Biochemist: The target is dephospho-CoA kinase from Bacteriovoracaceae: MKKLKSKWITKDQSSRLYNIPVPIVALTGGIATGKSTVAQMFRDENIPVIDADRLVKGIYSQKESFDFVFKNFKDAIIDEAIHFKTLRELAFKTPENQLLLETYIYSRMPDAFSSAYGAFEPHGFVVYDVPLLFEKKLNEKTDLAVCTYAPRSIQLERLVKRDNISTELAENILSKQMDIEEKKKRSDLFIENMADFLTLEKNFRQLLTTLCE

The starting minibinder is: MSESERQYVQVIRVLDRYEEAFDNGDFDFDDFIYDFDVFLEYAKNHNDEELRERARELKLLAFPGE

This is the structural model for those sequences.
């Protein structure tokens, strides 16, 4: 079990996202900076990692969510399961439907987080992939932010290769996000992912030494 | 195929991959949300109401209200 250094513990429970009883290490990065690889490295160390996208997917898998969809969006139930394409078409149809779905999901996020956290063995902190960390000021509800970093030129090269798209489209995509240098500057720590996996693993070990006692 | 048409086809393919990733549990909202404005831009430039609706529908399911 790893214990976070006391200097990184900047919040109490009441000031943390969802009133979590342990420190939250927010994990952020830019497109093609390798955030998911770093998240997996934390998991390989038996450190709890919670991903907001997986929480939402988990909510949709619950029996209560099936009942909610059956009651409010019945045509989206096909073969005794939620048909997500139909659900999104129905929910998008009116502002009232959009609000109904949004309100349902939001009301379940705290319990979803608590259940996901409770499924781990007790640990000294949690890593959380927080969507729109800086854009929504969610960093103010976490103890510290760690940025998975690669310079924009490397992001561009990786995005072109990953998605098999033109350089021009890739540049347009990058222009819509907060600059990776700004994310790095606003984060408490960063981990470079500029070379191969072995180098990233070495940098991850150094990050753990910085984070943990 | 013109450069504009090629880029438009690429935009459609990228959205297809996000929809598949959502259905398979591999969806990354941070990646998607930055591509979202690109989807809206290309939908507008090509008068493609379906592209716009697909992108907005997926955003609604993935992380509604944020």
């Amino acid at each position: 079990m790893k214990k976070l250094k006391s200097k990184w513990i900047t919040k109490d429970q009441s000031s943390r996202l969802y009133n979590i009883p342990v420190p939250i290490v927010a994990l952020t990065g830019g497109i093609a900076t390798g955030k998911s690889t770093v998240a997996q490295m934390f998991r390989d160390e038996n450190i709890p990692v919670i991903d907001a996208d997986r929480l939402v997917k988990g909510i949709y898998s619950q029996k209560e969510s099936f009942d909610f969809v059956f009651k409010n969006f019945k045509d989206a139930i096909i073969d005794e399961a939620i048909h997500f394409k139909t659900l999104r078409e129905l929910a998008f149809k009116t502002p009232e439907n959009q609000l109904l779905l949004e309100t349902y999901i939001y009301s379940r996020m705290p319990d979803a987080f608590s259940s996901a956290y409770g499924a781990f063995e007790p640990h000294g902190f949690v890593v959380y992939d927080v969507p729109l960390l800086f854009e929504k000021k969610l960093n103010e509800k976490t103890d510290l932010a760690v940025c998975t970093y690669a310079p924009r030129s490397i992001q561009l090269e990786r995005l072109v290769k990953r998605d098999n798209i033109s350089t021009e489209l890739a540049e347009n995509i990058l222009s819509k996000q907060m600059d990776i240098e700004e994310k790095k500057k606003r984060s408490d720590l960063f981990i470079e992912n500029m070379a191969d996996f072995l180098t990233l693993e070495k940098n991850f070990r150094q990050l753990l030494t910085t984070l943990c006692e | 195929m013109s450069e504009s048409e090629r880029q438009y086809v690429q935009v459609i393919r990228v959205l297809d991959r996000y929809e598949e990733a959502f259905d398979n549990g591999d969806f990354d909202f941070d990646d998607f949300i930055y591509d979202f404005d690109v989807f809206l831009e290309y939908a507008k430039n090509h008068n493609d109401e379906e592209l716009r609706e697909r992108a907005r529908e997926l955003k609604l399911l993935a992380f509604p209200g944020e």

Structural biologist: All the structures and effects here come from computation, and none from experiment.

Biochemist: What does Q10→M do, in the binder's first helix?

Structural biologist: The modelled interaction gets weaker. Glutamine rests against target I165 and hydrogen-bonds to the backbone of S166. Methionine lacks that amide, which may be the cost, though the mutant can't be placed reliably. The starting design remains our template, the best so far on which each change is made.

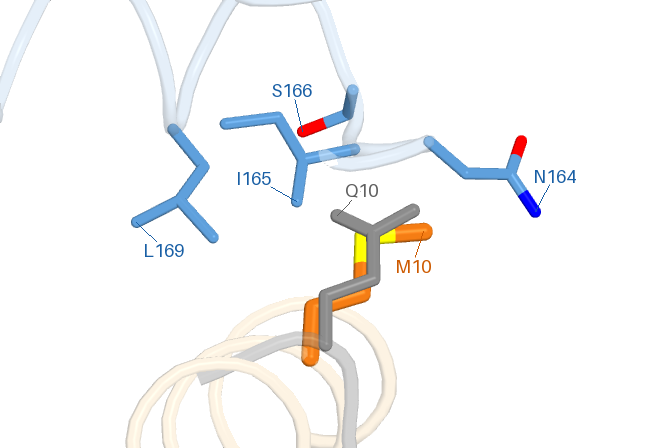
Binder Q10→M, with the old side chain gray, the new one orange, and target N164, I165, S166 and L169 blue. Only one of the repeated predictions is pictured each time, with dashes for its possible hydrogen bonds; only those that persist from model to model count as bonds in the text.

Biochemist: And E41→I, in the second helix?

Structural biologist: That also weakens the predicted interaction, so E41 stays. It forms a hydrogen bond with target N172 and a salt bridge with K176. An isoleucine side chain can make neither, and where this mutant sits is uncertain.

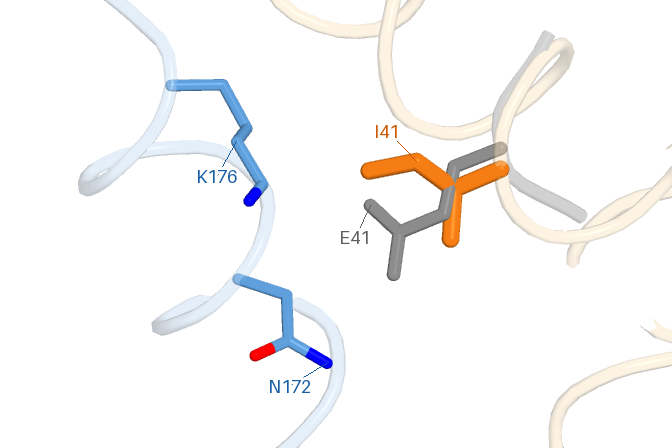
Binder E41→I beside target N172 and K176.

Biochemist: What about reversing a charge in the third helix, with E57→R?

Structural biologist: The modelled interaction gets stronger, and this becomes the template. Both side chains lie against target R88, E89 and F92. Elsewhere, binder Q10, L60 and L61 gain contacts with target L169, F92 and L101 respectively, while binder D30 loses its packing against target K35. The benefit may come from a snugger third helix, since arginine shows no new salt bridge.

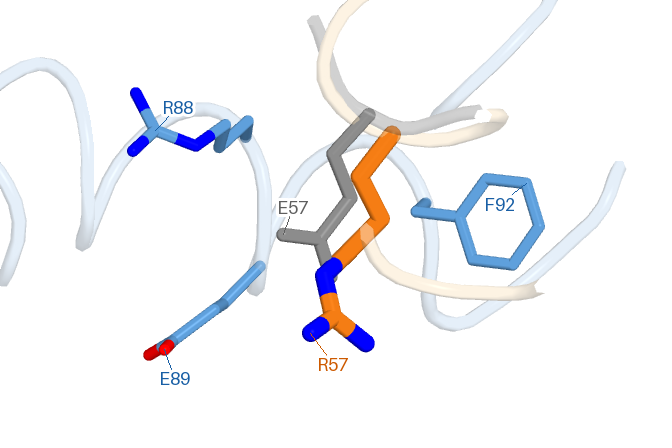
Binder E57→R with target R88, E89 and F92.

Biochemist: How does E41→S fare?

Structural biologist: It gives a weaker modelled interaction and is dropped. There is no trustworthy pose to inspect, but serine is short and uncharged, so polarity alone seems unable to replace glutamate's links to target N172 and K176.

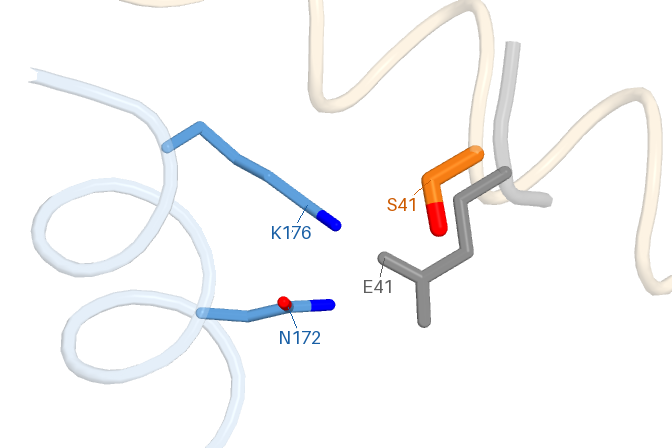
Binder E41→S near target N172 and K176.

Biochemist: What happens with P64→G, in the binder's tail?

Structural biologist: The predicted interaction weakens, so proline is kept. In the template it nestles against target E102 and I105. Glycine removes the ring and frees the backbone; either could matter, but the mutant's placement is too uncertain to tell.

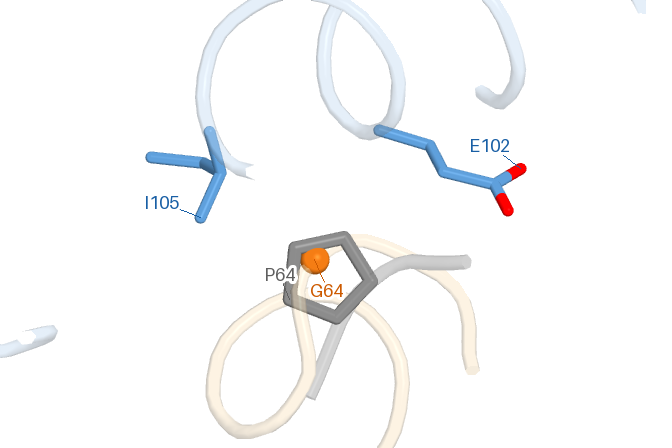
Binder P64→G with target E102 and I105.

Biochemist: And E19→N, in the first helix?

Structural biologist: The computed interaction comes out weaker, and the template stands. Glutamate leans on target R88, so a shorter, neutral side chain may suit that positive neighbour less. That is only an inference, as the mutant has no dependable pose.

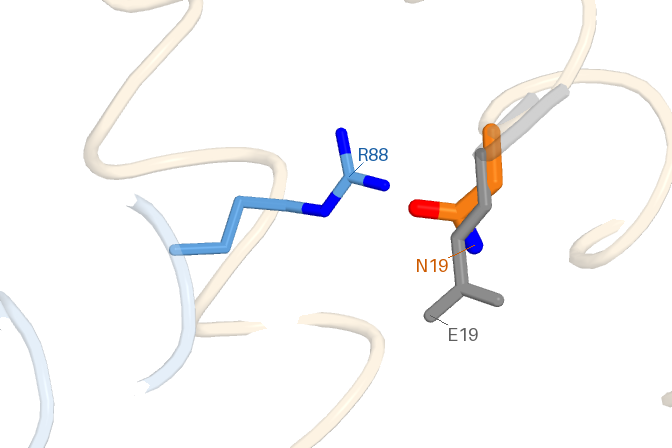
Binder E19→N beside target R88.

Biochemist: What does F22→R do, further along that helix?

Structural biologist: It weakens the modelled interaction and isn't carried forward. Phenylalanine sits against the target's aromatic Y60 and F84, whereas arginine gives up both and puts a positive charge near target R88. Some packing appears elsewhere, but hydrogen bonds from binder F29 to target D53 and from binder Y34 to target K183 disappear.

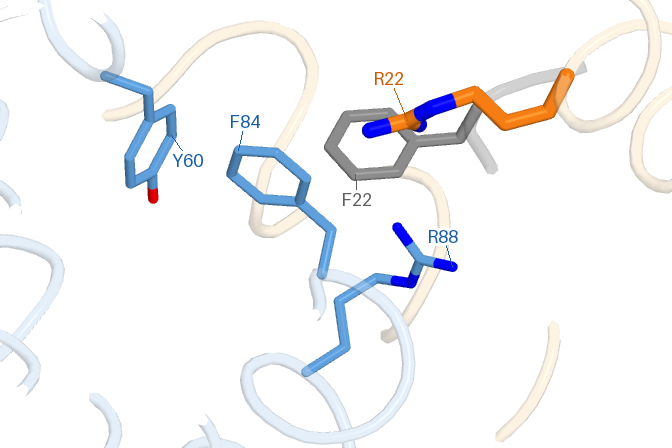
Binder F22→R among target Y60, F84 and R88.

Biochemist: How about L61→Y, in the third helix?

Structural biologist: The predicted interaction gets much weaker, so leucine stays. It fits among target Y60, F84, L87, R88 and L101, with its backbone hydrogen-bonded to Y60. Tyrosine is probably too bulky or polar for this largely hydrophobic pocket, although no reliable structure of the mutant confirms that.

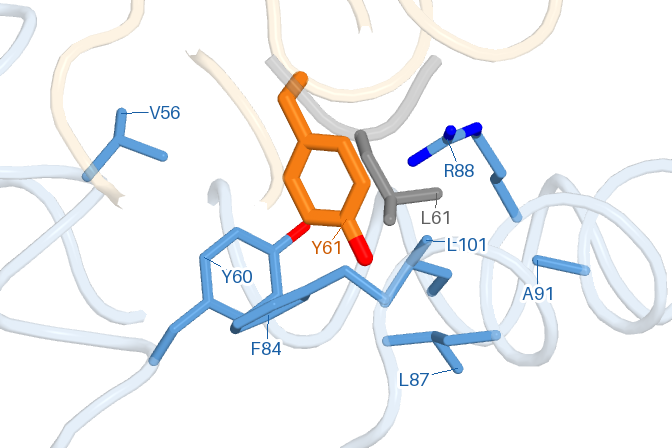
Binder L61→Y overlaid on the earlier design's pose, with target residues including Y60, F84, L87, R88 and L101.

Biochemist: And D35→Y, in the second helix?

Structural biologist: Here the modelled interaction becomes much stronger, giving a new template that also carries R57. Aspartate touches target I173 but sits near the negative D163. Tyrosine keeps the I173 contact, reaches target I31 and hydrogen-bonds to D163, plausibly turning a repulsion into an attraction. Binder E3 also gains a hydrogen bond to target S166, while binder Q7 and Y34 settle against target L169 and I173 respectively.

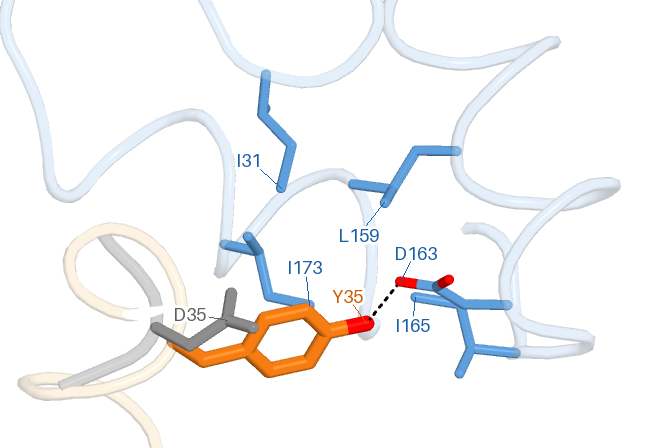
Binder D35→Y with target I31, L159, D163, I165 and I173.

Biochemist: What comes of E41→K?

Structural biologist: A weaker predicted interaction, so glutamate remains. Lysine only grazes target N172, and both the hydrogen bond there and the salt bridge to target K176 are gone, along with a few contacts elsewhere. Together with isoleucine and serine, this suggests that the position needs its negative charge.

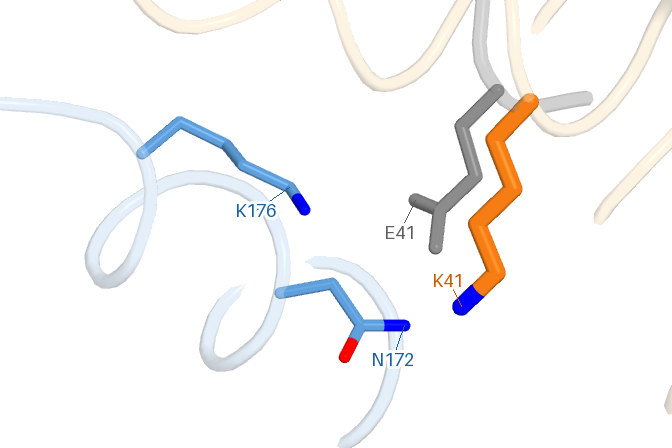
Binder E41→K alongside target N172 and K176.

Biochemist: And F22→K?

Structural biologist: The modelled interaction weakens, leaving the template as it is. Lysine finds no lasting partner, and the packing against target Y60 and F84 is lost. As with arginine, binder F29 also loses its backbone hydrogen bond to target D53. Both mutants suggest that this patch prefers an aromatic ring to a flexible, positive chain.

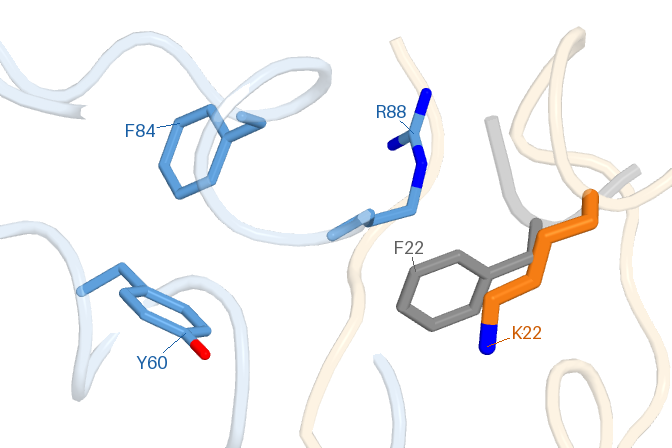
Binder F22→K with target Y60, F84 and R88.

Biochemist: What about Y42→L, in the second helix?

Structural biologist: The computed interaction strengthens, and leucine joins the template. Tyrosine lies against target L169, yet leucine makes no persistent contact, so its own contacts don't explain the gain. The smaller residue may let the first helix resettle: binder Q7 and Q10 gain hydrogen bonds to target N172 and S166 respectively, while binder E3 trades its bond to S166 for contact with target E168.

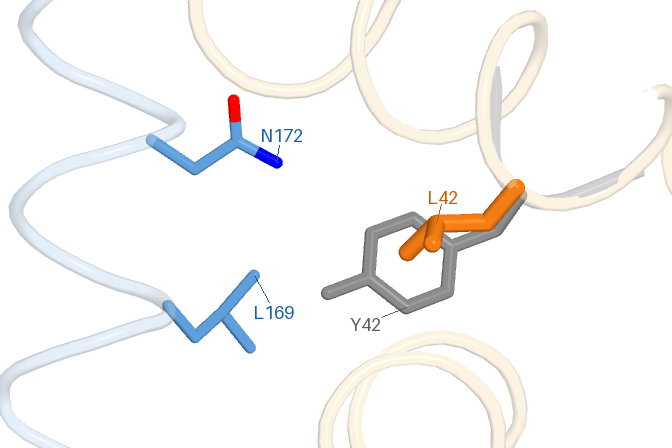
Binder Y42→L near target L169 and N172.

Biochemist: How does G65→V do, in the tail?

Structural biologist: The modelled interaction is about the same, so glycine is retained. It merely brushes target Y106, whereas valine hydrogen-bonds to Y106 through its backbone and touches target K136 and L138. Binder F63 gains contacts too. Why these additions bring no clear benefit isn't evident.

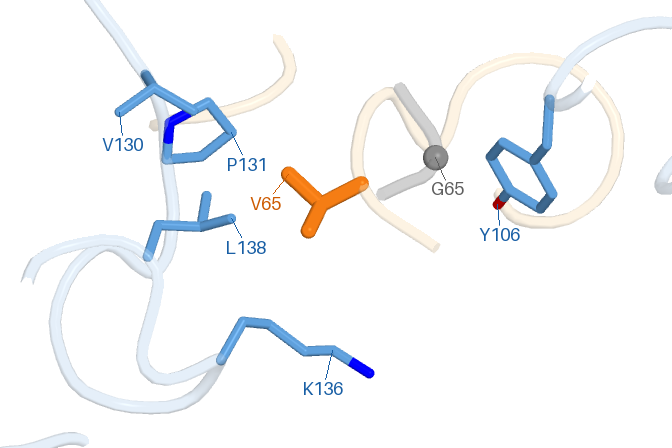
Binder G65→V with target Y106, V130, P131, K136 and L138.

Biochemist: And E3→Q, at the start of the first helix?

Structural biologist: The predicted interaction is essentially unchanged, and E3 stays. Glutamine preserves the contact with target E168 while removing a pairing of negative charges. Perhaps that repulsion costs little at a helix end, where water could screen it.

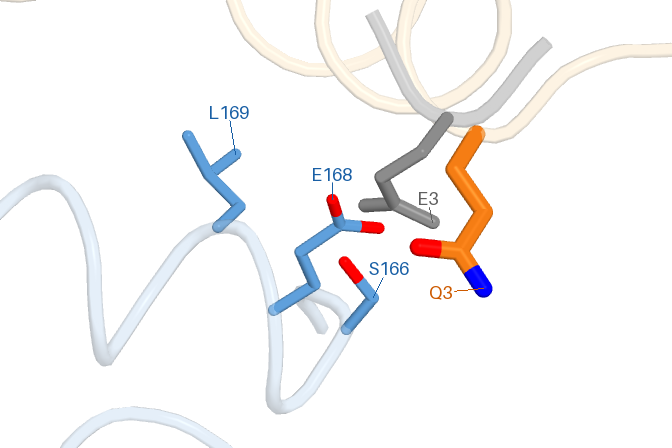
Binder E3→Q beside target S166, E168 and L169.

Biochemist: What does R17→Y do, in the same helix?

Structural biologist: It leaves the modelled interaction roughly level and isn't adopted. Arginine hydrogen-bonds to the backbone of target D163, while tyrosine holds no stable contact. A new hydrogen bond from binder Y34 to the backbone of target I31 may offset the loss.

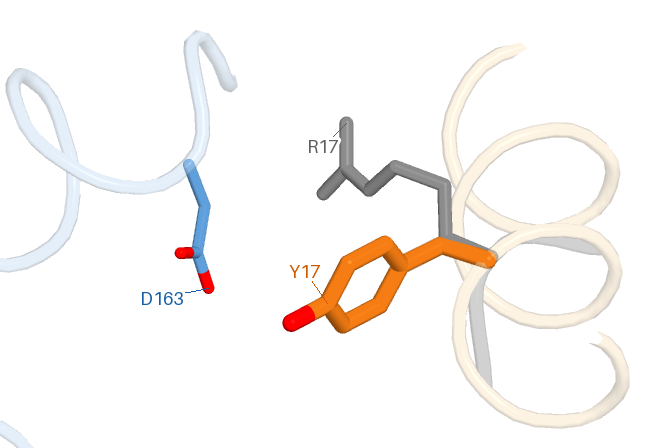
Binder R17→Y with target D163.

Biochemist: Which design comes out best overall?

Structural biologist: The one combining E57→R, D35→Y and Y42→L. Its interface is confidently predicted, and its modelled interaction is much stronger than the starting design's. Its sequence is: MSESERQYVQVIRVLDRYEEAFDNGDFDFDDFIYYFDVFLELAKNHNDEELRERARRLKLLAFPGE

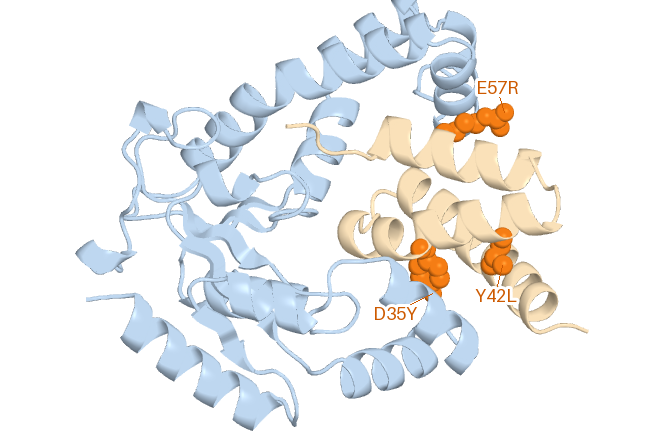
The whole final complex, with the target pale blue, the binder pale orange and the side chains that differ from the start as orange spheres.

Biochemist: So what does this target want from a binder?

Structural biologist: The predictions favor well-fitted hydrophobic side chains around target Y60: phenylalanine at binder position 22 and leucine at 61, with arginine at 57 against target R88, E89 and F92. On the second helix, they favor tyrosine at 35, where it can touch target I173 and hydrogen-bond to D163, and glutamate at 41, facing target N172 and K176. Leucine is preferred to tyrosine at 42, apparently for indirect reasons.

Binder F29, I33, Y34, V38 and L60 supply further packing, and binder D23, D30 and D31 form salt bridges with target R88, K35 and R162 respectively, though no mutant tests these positions. The models also support keeping binder Q10, E19 and P64, while the changes at 3, 17 and 65 make little difference. They argue against a positive charge at 22, aspartate at 35, giving up the acid at 41 and, especially, tyrosine at 61.